Fitting a minibinder to a bacterial amidase

A lone phenylalanine sits on a strand of this target, an N-acetylmuramoyl-L-alanine amidase from Pseudomonadota. It is the only aromatic residue in a site otherwise lined largely with leucines, isoleucines and threonines, along with a few charged side chains. Nothing here was measured at the bench: every structure and every outcome is a computer prediction.

Target sequence: MRKITKHIIHCSDSLYGDAQSIKRYHLSKGWLDIGYHFVIKQDGTIELGRPLEKMGAHCKGHNKHSIGTCLIGRTVFTDKQFASLKKLHKTLVSTIGELEVYGHYQLTENKTCPNFNAKQVLSKI

Starting binder, 65 residues: DPEMERDLARFRRHLENGEGDAALRMLKEIYKRHGARAQSGLTVILADFPEYKAVIAALRRLMSQ

Structure prediction before any mutation:
Amino acid sequence: MRKITKHIIHCSDSLYGDAQSIKRYHLSKGWLDIGYHFVIKQDGTIELGRPLEKMGAHCKGHNKHSIGTCLIGRTVFTDKQFASLKKLHKTLVSTIGELEVYGHYQLTENKTCPNFNAKQVLSKI
Amino acid sequence: DPEMERDLARFRRHLENGEGDAALRMLKEIYKRHGARAQSGLTVILADFPEYKAVIAALRRLMSQ
Repeated sequence: MRKITKHIIHCSDSLYGDAQSIKRYHLSKGWLDIGYHFVIKQDGTIELGRPLEKMGAHCKGHNKHSIGTCLIGRTVFTDKQFASLKKLHKTLVSTIGELEVYGHYQLTENKTCPNFNAKQVLSKI
Repeated sequence: DPEMERDLARFRRHLENGEGDAALRMLKEIYKRHGARAQSGLTVILADFPEYKAVIAALRRLMSQ
């Protein structure tokens, strides 16, 4: 298992979509696979992206030691999506170890993605 | 991979039915058969079943190898 120390949270910047639509978009750009490891749909469904053992393509300079999770949405996200993100994160910590949480904007200049405070959402309280 | 999807579906059914010992055996079988490729699917399933501490701990052990 590659060393993973970060969980980086993204949004799709779209009103609709799923892991398959994101994969098609990334493939159309010449990528070999979807760049995220997980996708969370607006109904809270967690879909699989790139395998965990593979380095993602979701945050330049931060892909090697991270997991990328993308919530479908632009600025409005559902309670089901946040509930799914919380349970996914807890399980990842239980299986991989402690993960530092970042929203994409905290690691990349001139971005607002995911347009919510991921650290606050995933705080223990 | 249709074979892995069937295996993961069976694993989920064991957890839904409260069959913890069978789930643990199936987890080990899935990991033996599919290796690291099963990590994401097993993680997503277990996110719905946090009460199965022994099964989660077994996955952590397998992933750390």

In the starting model, the binder's third helix did most of the touching. Its S40 and V44 lay against the target's F38 and L48, with V44 also reaching I46. Binder T43 met target T91 and L92, and binder D48 formed a salt bridge with target K87. From the fourth helix, L59, R60 and M63 covered the target's S94 to I96. Each mutant was built on the best design so far and compared with it, and all mutations were in the binder.

The first mutant, A36→G, left predicted binding about the same. Alanine's methyl group had rested against the target's E53, which glycine only grazed, so that contact seemed to matter little. The starting design stayed.

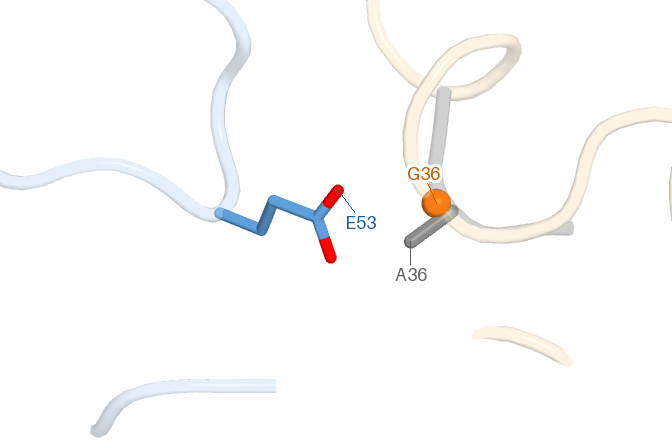
A36→G beside target E53, with the old side chain in gray, the new one in orange and target residues in blue. These views use one predicted model apiece and draw its polar contacts as dashes; a bond that most other predictions lack is treated as absent in the text.

With F11→L, R12→K and R60→K together, the modelled interaction got stronger. Positions 11 and 12, in the first helix, had no lasting contact with the target before or after. Lysine at 60 still leaned on target T95 but lost arginine's hydrogen bond to the backbone of target S94. The contacts did not explain the gain, and all three mutations were carried forward.

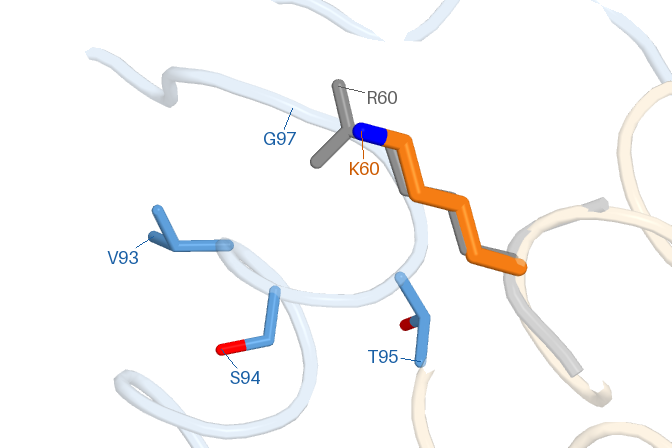
R60→K with target V93, S94, T95 and G97.

K53→P was predicted to be very harmful and was dropped. Neither residue engaged the target. Proline lacks the backbone hydrogen that a helix needs, so it may have distorted the fourth helix, which carries interface residues farther along.

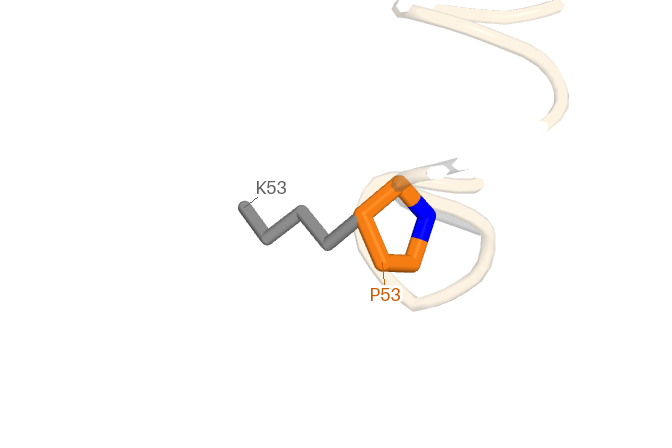
K53→P, with no target residue near enough to draw.

Combining L46→E, L59→W and Q65→E made predicted binding much weaker, and the binder could no longer be placed reliably. L59 had rested on target T95, while L46 and Q65 had only brushed target T91 and M1. Either a charge in place of leucine or a bulky tryptophan could have been responsible.

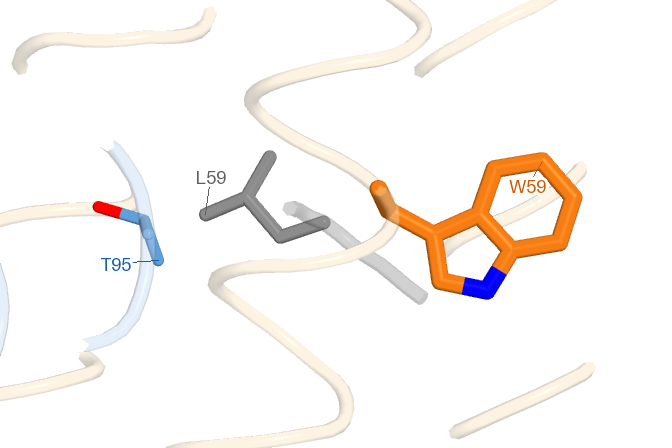
L59→W near target T95, with the mutant overlaid on the earlier pose.

Predicted affinity fell sharply with Q39→E, L59→F and K60→D, again leaving the binder's position uncertain. Q39 had skimmed target M1, L52 and E53, so a glutamate there might have been repelled by E53. The other mutations altered both side chains lying on target T95, and the blame could not be divided.

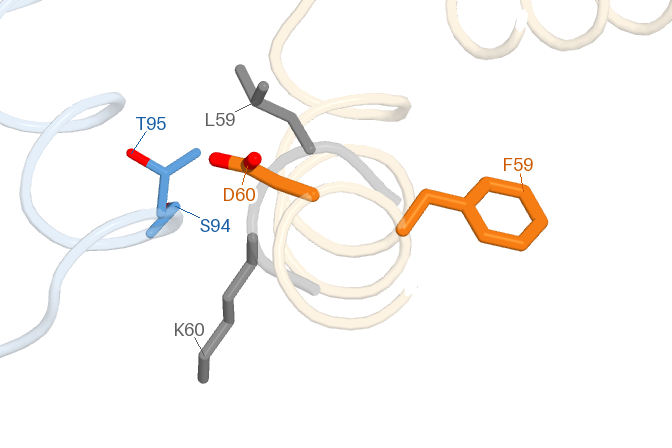
L59→F and K60→D near target S94 and T95, with the mutant overlaid on the earlier pose.

For A36→E, G41→M and M63→E, the modelled interaction was far weaker, with no dependable placement. Binder A36 had touched target E53, G41 had just reached target L48, and M63 had lain on target I96. Acids would plausibly suit neither a glutamate nor an isoleucine as neighbor, and methionine may have lacked room.

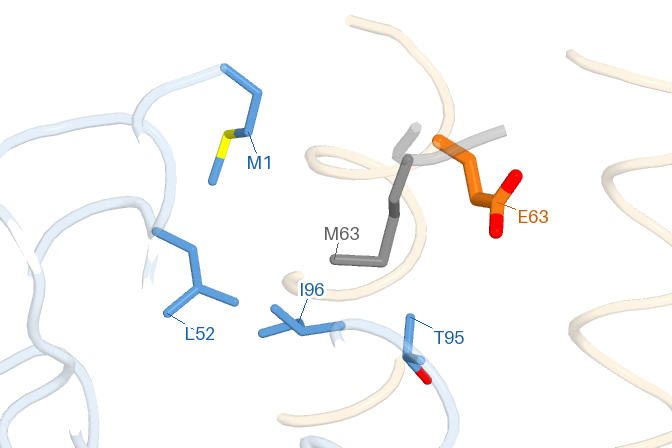
M63→E with target M1, L52, T95 and I96.

Pairing Q39→N with R61→E increased predicted affinity, and this became the best design so far. The shorter asparagine settled against target L52, where glutamine had made only glancing contacts, while binder A36 lost touch with target E53. Position 61 stayed clear of the target. The closer fit at 39 may have helped, but neither mutation was tested alone.

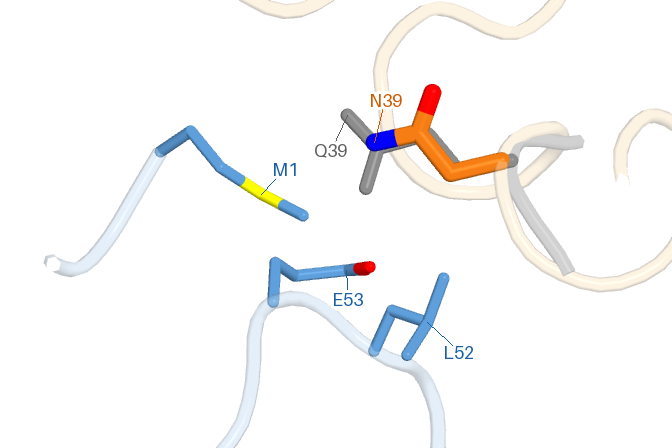
Q39→N with target M1, L52 and E53.

A54→E, added on top, was predicted to be helpful and was kept. Neither side chain held any contact with the target, although binder A36 regained its contact with target E53. The benefit was presumably indirect, perhaps through a steadier fourth helix.

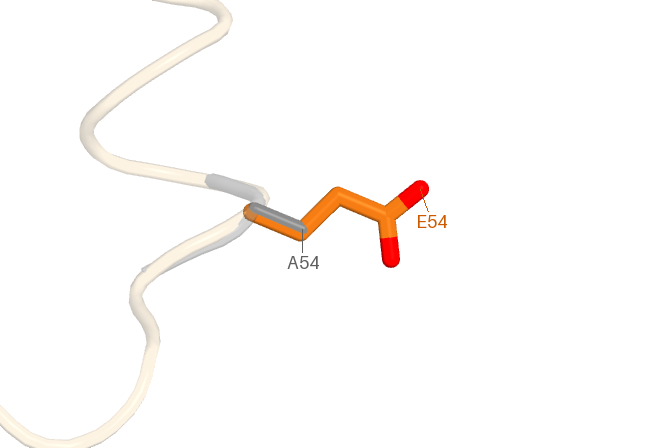
A54→E, with no target residue near enough to draw.

The mutant carrying N39→D, V44→I and K60→Y had much weaker predicted binding and no trustworthy arrangement on the target. Binder N39 had rested on target L52, and K60 on target T95. V44 had nestled among target F38, I46 and L48, where even one extra carbon might have been too much, though the other mutations could equally have been at fault.

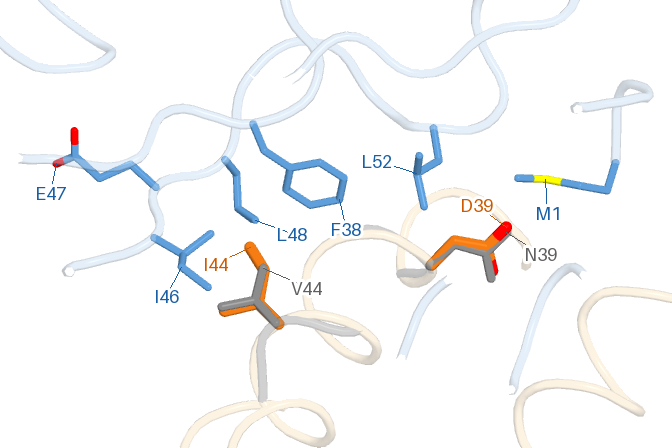
V44→I and N39→D near target F38, I46, L48 and L52, with the mutant overlaid on the earlier pose.

On its own, L46→Q greatly decreased predicted affinity and left the binding mode unresolved. Leucine had hardly reached target T91, so lost contact was a poor explanation. More likely its greasy side chain helped hold the binder's helices together, which would also fit the earlier result with glutamate here.

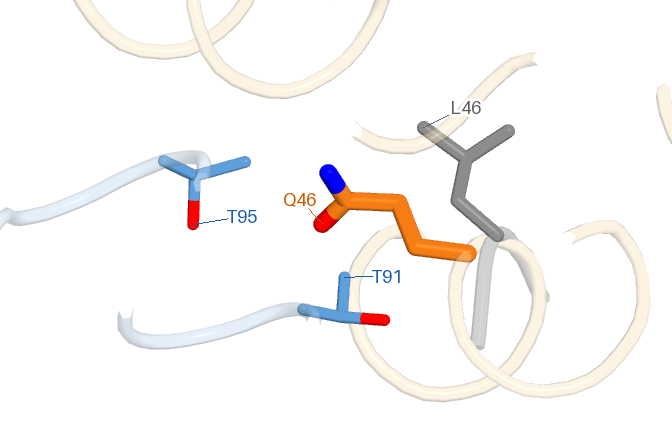
L46→Q near target T91 and T95, with the mutant overlaid on the earlier pose.

A36→V with V44→I weakened the modelled interaction greatly. The binder shifted, so position 36 left target E53 and position 44 left target F38, I46 and L48. Both mutants containing isoleucine at 44 had now fared badly, suggesting a tight fit for valine without isolating it as the cause.

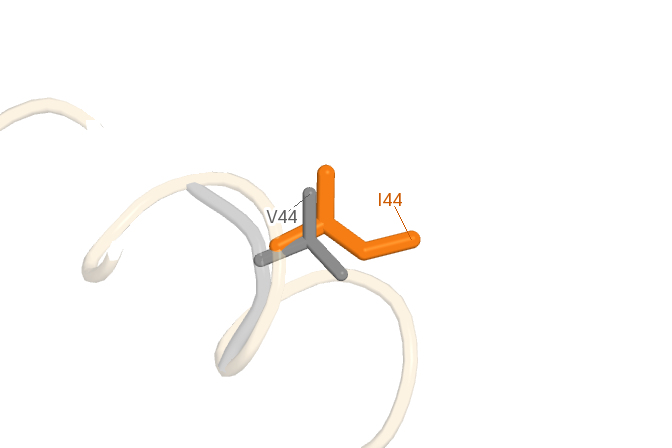
V44→I, with the old binder overlaid on the new pose and no target residue near enough to draw.

Predicted binding was weaker with G41→W. Tryptophan pressed against target L48, which glycine had scarcely reached, but neighboring binder S40 lost its contact with target F38. The large ring may have propped the helix away from the surface.

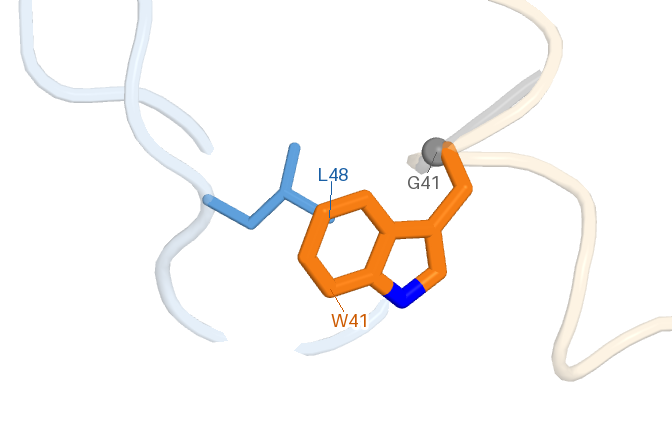
G41→W beside target L48.

A47→V was predicted to be harmless, but offered no clear gain and was not kept. Alanine had touched target K87, and valine also reached target I46, L88 and T91. Meanwhile binder S40 came off target F38 and binder T43 came off target T91, so gains and losses may have cancelled.

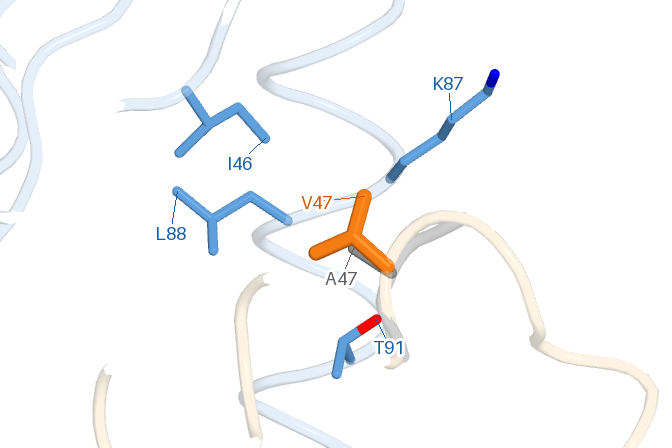
A47→V with target I46, K87, L88 and T91.

Predicted affinity hardly moved with S40→N, so serine stayed. Serine had lain against target F38 and L48 and hydrogen-bonded to the backbone of target L52. Asparagine kept that bond, added others to the backbone of target H37 and R50, and touched target F38, P51 and L52 instead. Burying a larger polar group may have cost what the added bonds earned.

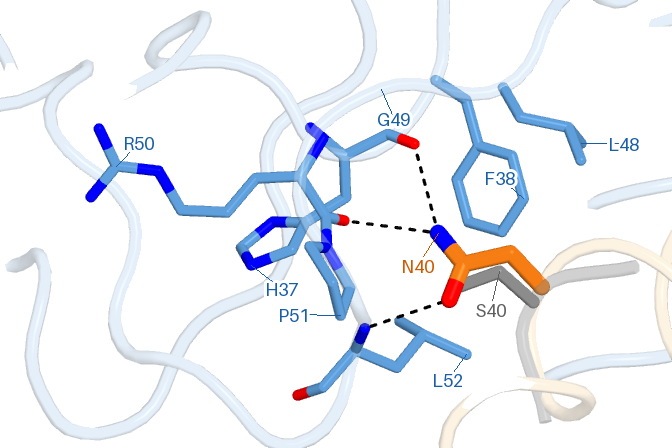
S40→N with target H37, F38, L48, R50, P51 and L52.

Together, V44→W, L46→H and L59→K were predicted to be very harmful, and no convincing complex emerged. Tryptophan was probably too large for valine's place among target F38, I46 and L48. The leucines near target T91 and T95 also became polar, so there were several possible causes.

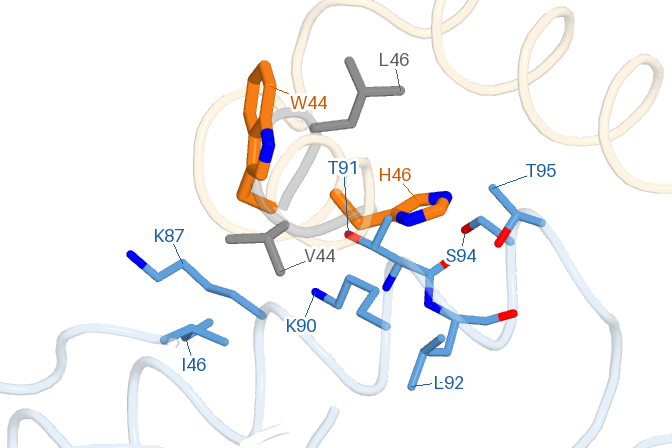
V44→W and L46→H near target I46, K87, T91 and T95, with the mutant overlaid on the earlier pose.

I56→E made the modelled interaction much weaker. Isoleucine had lightly touched target S94 and T95, whereas glutamate lay against S94. As with binder L46, a charged or polar replacement may have upset hydrophobic packing within the binder or at the edge of the interface.

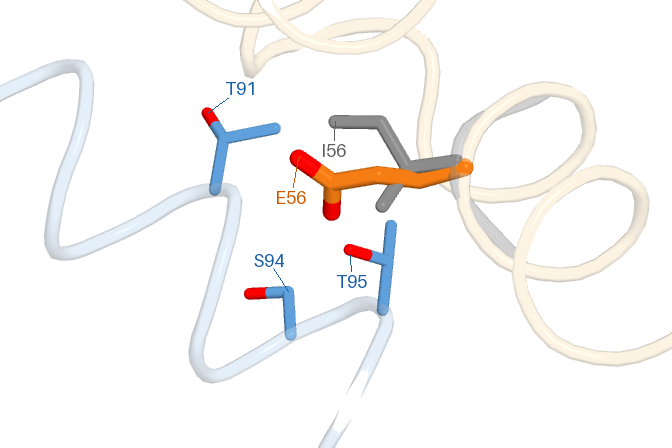
I56→E with target T91, S94 and T95.

N39→Q, E51→Q and Y52→F left predicted binding essentially unchanged and were not adopted. Glutamine kept asparagine's contact with target L52 and added target M1, while the binder's loop positions 51 and 52 remained away from the target. This cast doubt on asparagine as the source of the earlier gain.

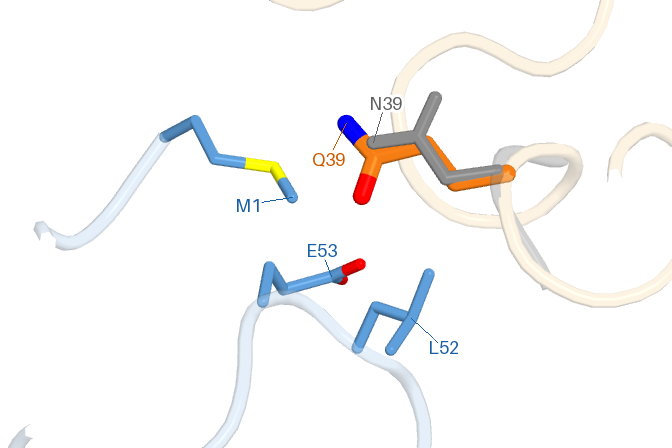
N39→Q with target M1, L52 and E53.

The best design overall was the one completed by A54→E, which also carried F11→L, R12→K, Q39→N, R60→K and R61→E. Its predicted binding was far stronger than the start's, and its interface was modelled with confidence. Of the changed positions, only 39 and 60 touched the target.

Final binder: DPEMERDLARLKRHLENGEGDAALRMLKEIYKRHGARANSGLTVILADFPEYKEVIAALKELMSQ

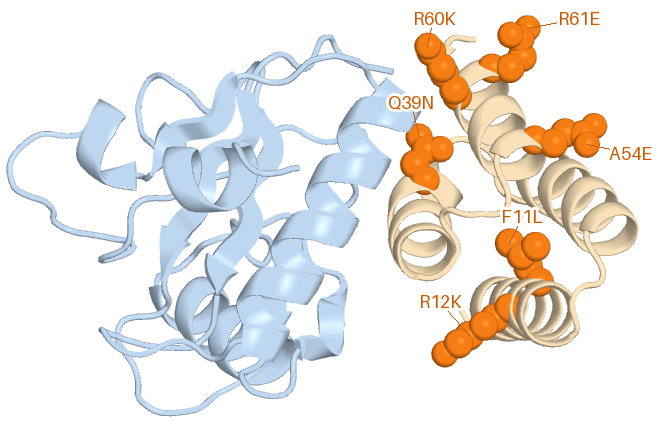
The final complex, with the target in pale blue, the binder in pale orange and side chains that differ from the start as orange spheres.

For this target, the predictions favor a helix that presents compact side chains to its strands: valine at binder position 44 against target F38, I46 and L48, serine or asparagine at 40 to bond with the backbone of target L52, and glycine at 41. Alanine or valine suited 47, alanine or glycine suited 36, and a neutral amide suited 39. Binder T43 on target T91 and L92, and the salt bridge from binder D48 to target K87, featured in both the starting and final models but were never varied.

On the binder's fourth helix, the predictions favor L59 and K60 against target T95 and M63 against target I96, although these were only changed alongside other mutations. They also favor keeping binder L46 and I56 hydrophobic, despite their slight contact with the target. The clearest things to avoid are polar replacements at those two positions, proline at 53 and a large ring at 41. Extra bulk at 44 or 59 and acids at 36, 39, 60 or 63 also look risky, on evidence from combined mutations alone.